# Mutational analysis of a minibinder against a deazaflavin-dependent oxidoreductase

The target was a nitroreductase family deazaflavin-dependent oxidoreductase from Micrococcales.

Target sequence: MRGAKLCARRVSPIAWNVCSSEIASTGVNNDVIEALHRSQIIDLTTTGRRSGLPRRIEIFLHYEDGVLFITGMPRRDRTRDWIRNITADPHVIVHLKQGIEVDIPARARVITDPHEARPLIEAAARRWRRDDVEEMIAHSPLIVLTVAPSPPA

Starting binder sequence: QSLGEQFMKVQARQFLKEAVADPDDKGFIAEVKKYYKSNPVFRRVAKKLGKKNPKLRAIIEKYLEQ

The two are predicted to dock like this:
Amino acid sequence: MRGAKLCARRVSPIAWNVCSSEIASTGVNNDVIEALHRSQIIDLTTTGRRSGLPRRIEIFLHYEDGVLFITGMPRRDRTRDWIRNITADPHVIVHLKQGIEVDIPARARVITDPHEARPLIEAAARRWRRDDVEEMIAHSPLIVLTVAPSPPA
Amino acid sequence: QSLGEQFMKVQARQFLKEAVADPDDKGFIAEVKKYYKSNPVFRRVAKKLGKKNPKLRAIIEKYLEQ
């Protein structure tokens, strides 16, 4: 009796008998997937390292060869606040705002290995027509984003 | 506008905001000046933001255009 509280927990949709939650598990929304495959201006929400409060910033999302990443111009003597926040708590929200408006939970990983960084930095440098790739590898912030997997139905 | 221009606009806003927050970091201000002198998109963003931000306008006139 009590164990049957979730009607449509994991089954395929049967139109009228379906409890609601897993029906929204249409395969990943194609519009959202397509939007993520465009490099674009977004907002990113991180958790403030000291305050614990959400910190929302405007930033550029790159998509290249199946990789979602964020980088920035190099700064030799300072770690960006959003990098500090992500180091403390890697859970972020990607806010798409160009064309489609959607908030996407994600996990961020800070990239510090120059070998992993190089292909991403080179792609960004080509897009920006920069020739200071080594400076960017050494001193630019770099994170890779993994969109959170769908929760179990 | 190209993806390179969109990226530079966002990065310029971040760099310029950082400059306003820490105008006494001379090494960083020198780096901002390099971008301001060499990158027309960066300059355009800086001038546009300076019209609405007196502190940034002062930084531009005092440090970046010299």

All structures and binding effects described here were computed, and none was measured.

## Step 1: Q11E

On this prediction, Q11E in binder helix 1 would strengthen binding. The glutamine had only rested against target M73. Glutamate kept that contact, reached target G72, hydrogen-bonded to the M73 backbone and formed a salt bridge with target R80. These gains probably outweighed losses elsewhere, including the bridge from binder E18 to the same arginine. The variant became the reference.

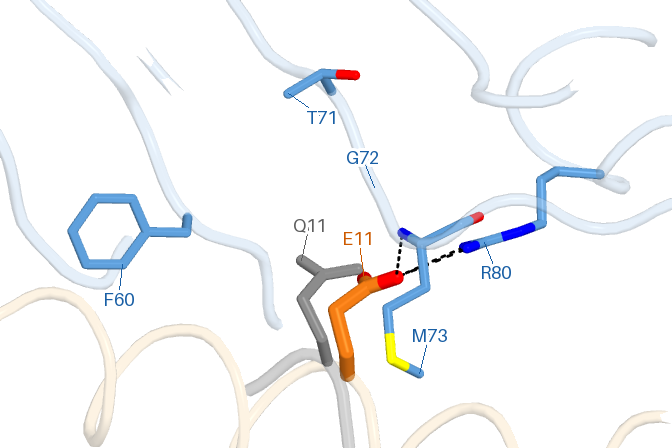
Q11E beside target G72, M73 and R80, with the old side chain in gray, the new one in orange and target residues in blue. Here and below, any dashes link polar atoms that lie close in one sampled model; the text follows the consensus of the predictions, so the two can differ.

## Step 2: F7Y, F15Y and F28K

For F7Y, F15Y and F28K together, the predicted call was greatly reduced binding. In helix 1, Y7 exchanged target G72 for H62, and Y15 lost target R80. In helix 2, F28 had lain against target R75, whereas lysine brought a positive charge near target R75 and R78. Repulsion was a plausible cause, although the mutations were not separated. None was kept.

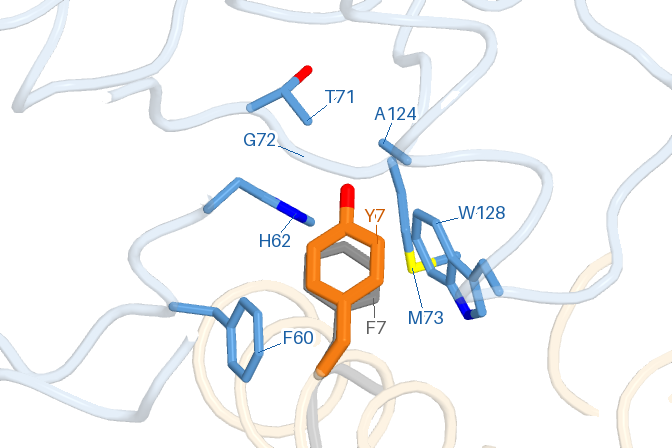
F7Y among target F60, H62, G72 and W128.

## Step 3: K34R

K34R had essentially no effect on predicted binding. Both side chains formed a salt bridge from helix 2 to target E135, which probably explained the tolerance, although arginine also approached the like-charged target R76. The reference retained lysine.

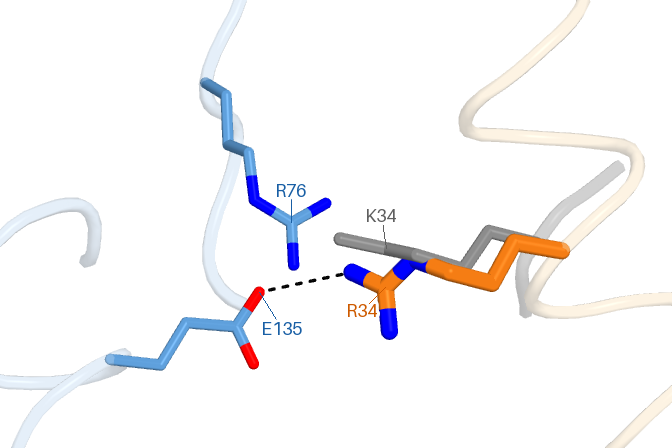
K34R with target R76 and E135.

## Step 4: V10I and E31R

According to the structural model, V10I with E31R sharply decreased binding. Isoleucine in helix 1 touched target I41, E58 and I59, as valine had. E31 in helix 2 had hydrogen-bonded to the backbone of target R76. Arginine gave up that bond and set a like charge beside R76, while gaining a salt bridge to target E135. The contacts pointed toward E31R, but a cost from the bulkier isoleucine could not be excluded. Both were discarded.

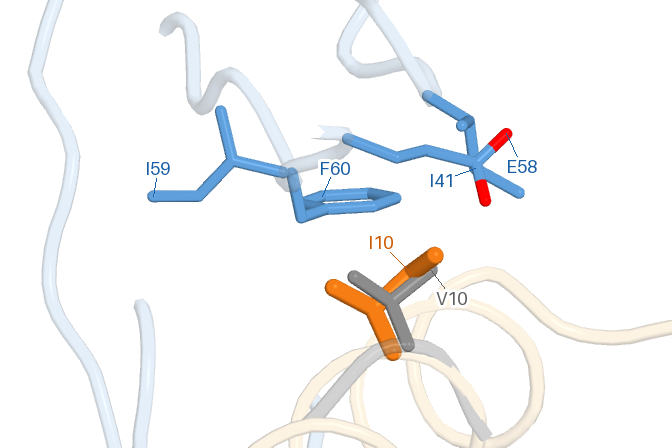
V10I against target I41, E58, I59 and F60.

## Step 5: V10S, F15Y and E31F

On this prediction, V10S, F15Y and E31F would make binding far weaker. The variant could not be placed reliably on the target, so its contacts were unknown. Serine may have been too small and polar to replace valine against target I41 and I59, and phenylalanine lacked the polar side chain that E31 had offered target R76. The reference stood.

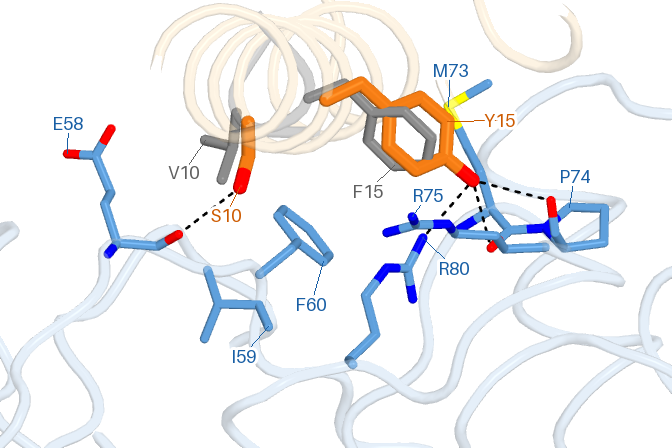
F15Y and V10S with target E58, I59, M73, R75 and R80.

## Step 6: V10R and F28N

V10R and F28N were examined next, and the predicted call was a large loss of binding. Again, no dependable bound arrangement emerged. A long, charged arginine may have suited the target isoleucines around V10 poorly, and asparagine offered no ring to lay against target R75. Neither mutation was adopted.

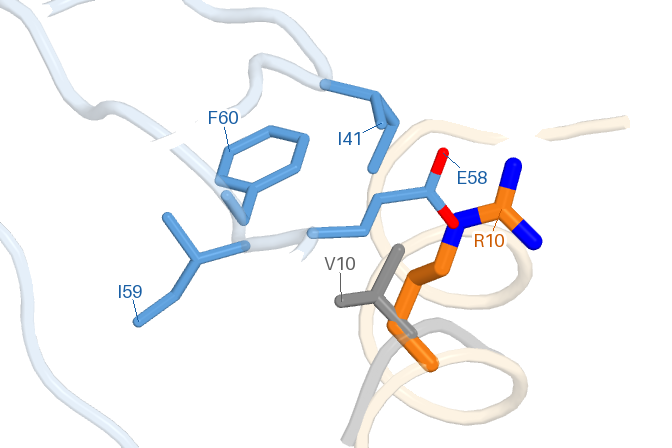
V10R near target I41, E58, I59 and F60.

## Step 7: K9A, F15H and E18D

K9A, F15H and E18D, all in helix 1, improved predicted binding. Histidine preserved the ring's packing against target M73 and R75, lost target R80 and added a hydrogen bond to R75. The shorter D18 maintained the salt bridge to that arginine, and binder position 9 had no persistent contact in either form.

In helix 2, F28 gained target R78 and E31 gained target R75, while K34 lost its salt bridge. A closer fit to the arginine-rich loop may have been responsible, but no single mutation could be credited. All three entered the reference.

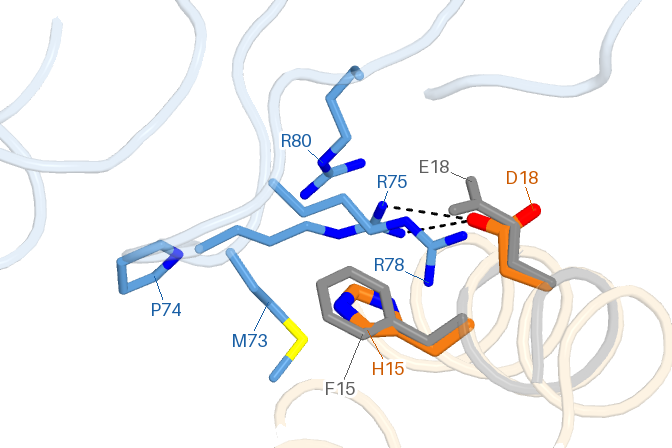
F15H and E18D alongside target M73, R75, R78 and R80.

## Step 8: Q14L, G27K and A30G

According to the structural model, Q14L, G27K and A30G left binding about the same. Q14 in helix 1 had hydrogen-bonded to target R80 and the target E58 backbone, whereas leucine leaned on target I59. In helix 2, K27 reached target D77, and position 30 remained without a stable partner. New packing may have offset the lost polar bonds. The reference was unchanged.

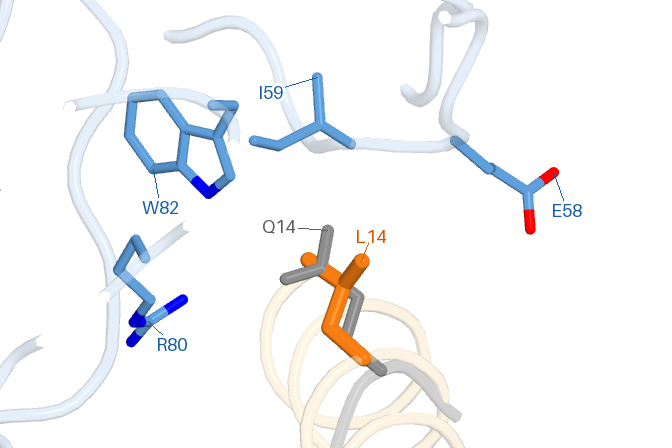
Q14L among target E58, I59, R80 and W82.

## Step 9: F28W

On this prediction, F28W would make binding weaker. Phenylalanine had packed against target R75 and R78, but tryptophan only grazed R75. Binder H15 also lost its hydrogen bond to that arginine, and binder E31 its packing there. The larger ring apparently fitted the loop less well, and F28 was retained.

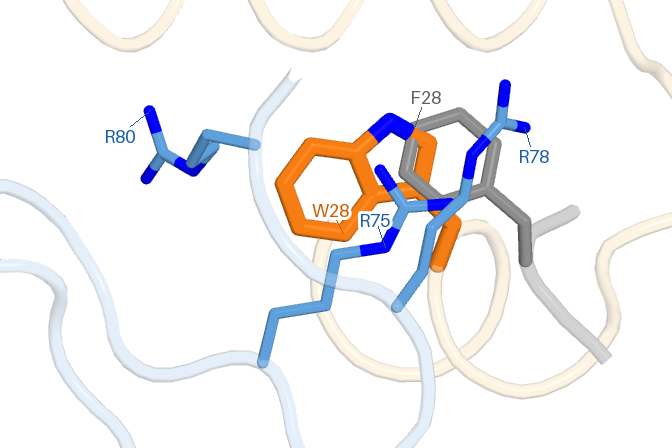
F28W beside target R75, R78 and R80.

## Step 10: G27K

With G27K tested alone, the predicted call was no appreciable change in binding. Lysine again touched target D77, where glycine had made no lasting contact, but formed no salt bridge. Binder F7 meanwhile lost contact with target M73. The exchange seemed to offer little and was not carried forward.

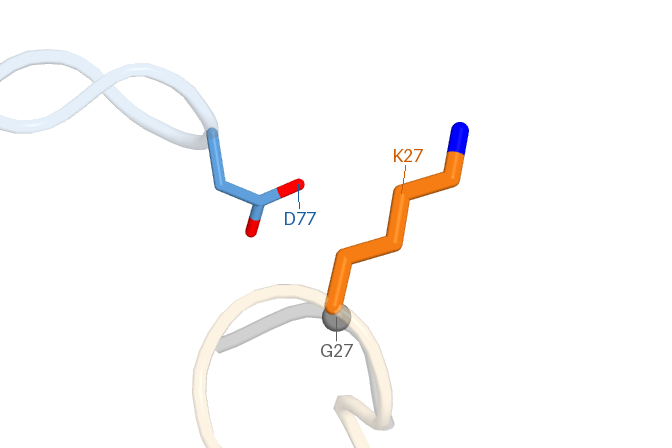
G27K next to target D77.

## Step 11: D24N

D24N had no notable effect on modelled binding. Neither side chain at this binder loop position engaged the target consistently, so the charge was probably dispensable. The reference kept aspartate.

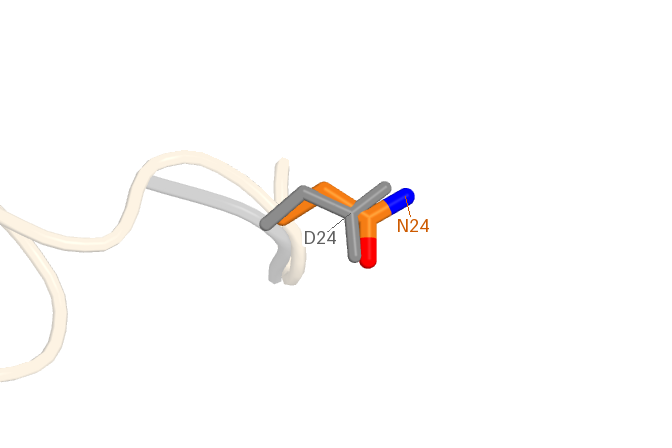
D24N, with no target residue near enough to be drawn.

## Step 12: D25N and Y63H

According to the structural model, D25N with Y63H increased binding. In the binder loop, position 25 traded a salt bridge with target R78 for a hydrogen bond to the target D77 backbone. Binder D22 now packed against target R78, and binder F28 against target D77. Binder Q14 gained a hydrogen bond to target W82, while H15 lost its bond to target R75.

Position 63 in helix 4 had no sustained target contact before or after, making D25N the likelier contributor, though it was not tested alone. Both joined the reference.

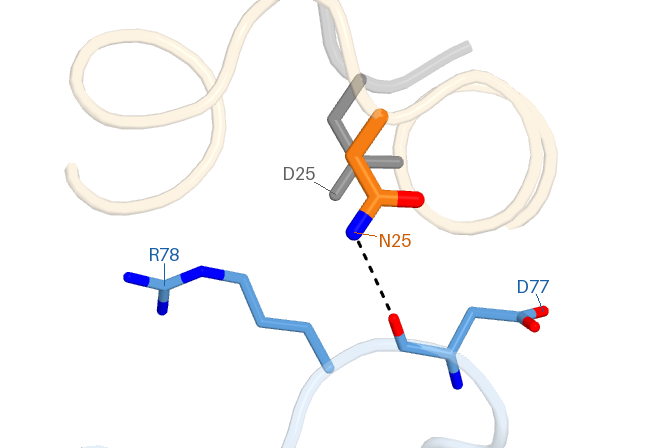
D25N with target D77 and R78.

## Step 13: E11V and N25I

On this prediction, E11V with N25I would make binding much weaker. Valine touched target M73 and W128 but could not reproduce the glutamate's bonds to the M73 backbone and target R80. Isoleucine merely brushed target D77, losing the backbone hydrogen bond, and binder Q14 lost its bonds to target R80 and W82. Nonpolar contact appeared a poor substitute for this network, and the pair was dropped.

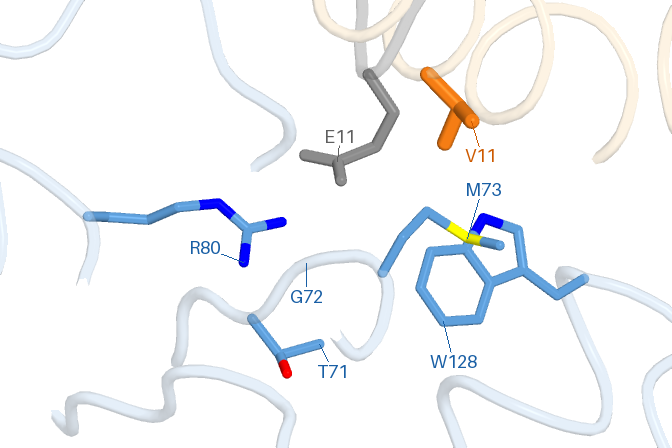
E11V among target G72, M73, R80 and W128.

## Step 14: E31Y and Y35F

For E31Y and Y35F in helix 2, the predicted call was reduced binding. E31 had hydrogen-bonded to the backbone of target R76 and D77, despite the latter's like charge, whereas Y31 bonded to the backbone of target P74. F35 stayed against target M73 but, lacking a hydroxyl, lost the bond Y35 had made to P74. Poorer anchoring along the loop was a likely cause. Neither mutation was kept.

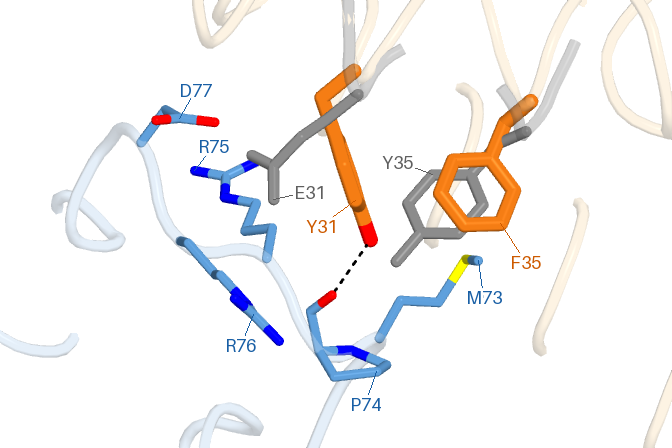
E31Y and Y35F along target M73, P74, R75, R76 and D77.

## Step 15: E11L, H15D and Y35M

E11L, H15D and Y35M severely weakened predicted binding. The complex was too uncertain for new contacts to be assigned. The mutations removed the carboxylate paired with target R80, the ring against target M73 and R75, and the hydroxyl directed at target P74. Any of these losses could have contributed, and the reference was retained.

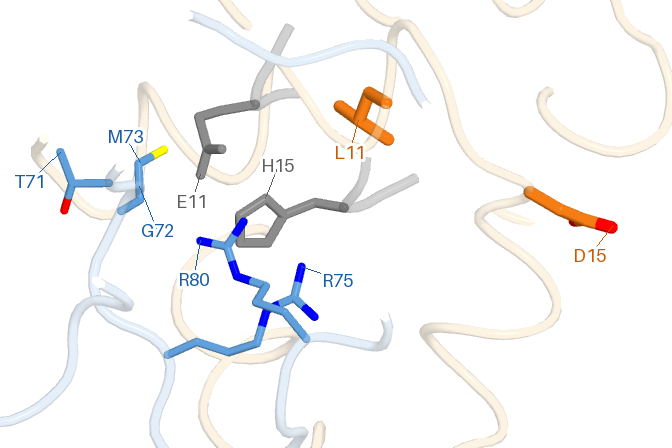
E11L and H15D, laid onto the reference pose, with target G72, M73, R75 and R80.

## Step 16: G4Q

According to the structural model, G4Q left binding largely unaffected. Glycine, early in helix 1, had only skimmed target R127 and W128, while glutamine settled against W128. The site seemed to have room for a side chain without rewarding this one, and the mutation was set aside.

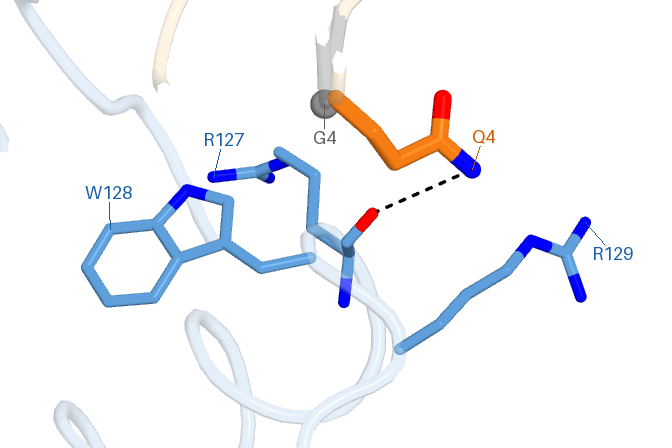
G4Q near target R127, W128 and R129.

## Step 17: E11A

On this prediction, E11A would make binding weaker. Alanine still touched target M73 but lost the backbone hydrogen bond, the contact with target G72 and the salt bridge to target R80. As in step 13, binder Q14 lost its bonds to target R80 and W82, suggesting that the glutamate also organized neighboring interactions. E11 was retained.

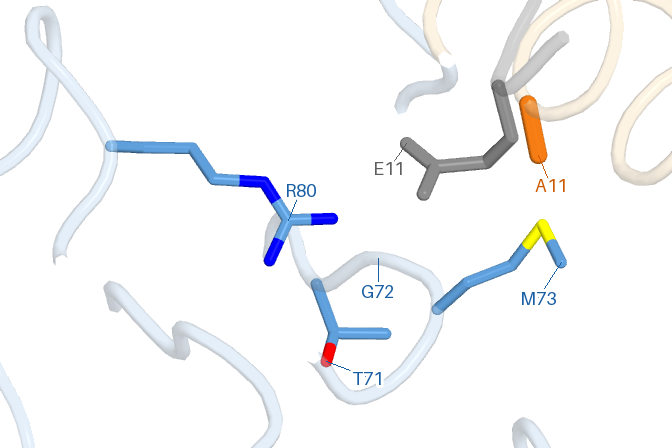
E11A beside target T71, G72, M73 and R80.

## Final design and interface preferences

The best design was the reference from step 12, carrying K9A, Q11E, F15H, E18D, D25N and Y63H. It was predicted to bind far better than the starting design, and its interface was modelled with confidence.

Final binder sequence: QSLGEQFMAVEARQHLKDAVADPDNKGFIAEVKKYYKSNPVFRRVAKKLGKKNPKLRAIIEKHLEQ

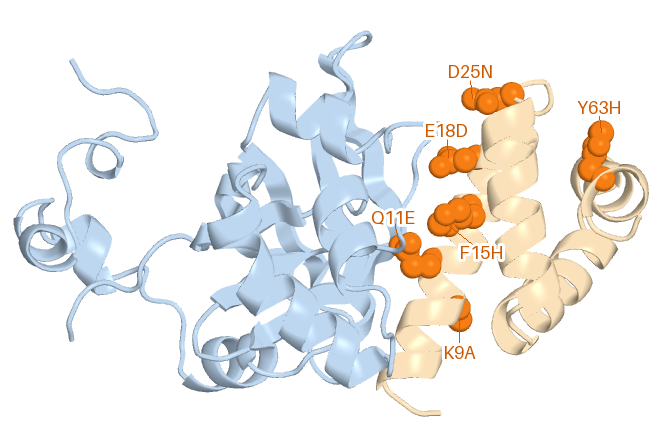
The final complex, with the target in pale blue, the binder in pale orange and side chains that differ from the start as orange spheres.

The predictions favored a binder that engaged both the backbone and the arginines of the target loop from G72 to R80. Glutamate at binder position 11 had the clearest support, outperforming glutamine and alanine in single substitutions. Phenylalanine was likewise preferred to tryptophan at position 28. Combined mutations gave less direct support to binder N25, E31 and Y35 as hydrogen-bond partners for the loop backbone, and to H15 and an acidic D18 beside target R75. Binder L3, F7 and V10 supplied nonpolar packing across target I41, I59, F60 and W128, although their individual contributions were not isolated.

The changes tried at binder positions 4, 24, 27 and 34 made little difference. The predictions favored avoiding nonpolar residues at position 11 and a larger ring at position 28. On the weaker evidence of combined mutations, they also favored keeping the compact valine at position 10 and keeping positive charge away from positions 28 and 31, which faced the target's arginines.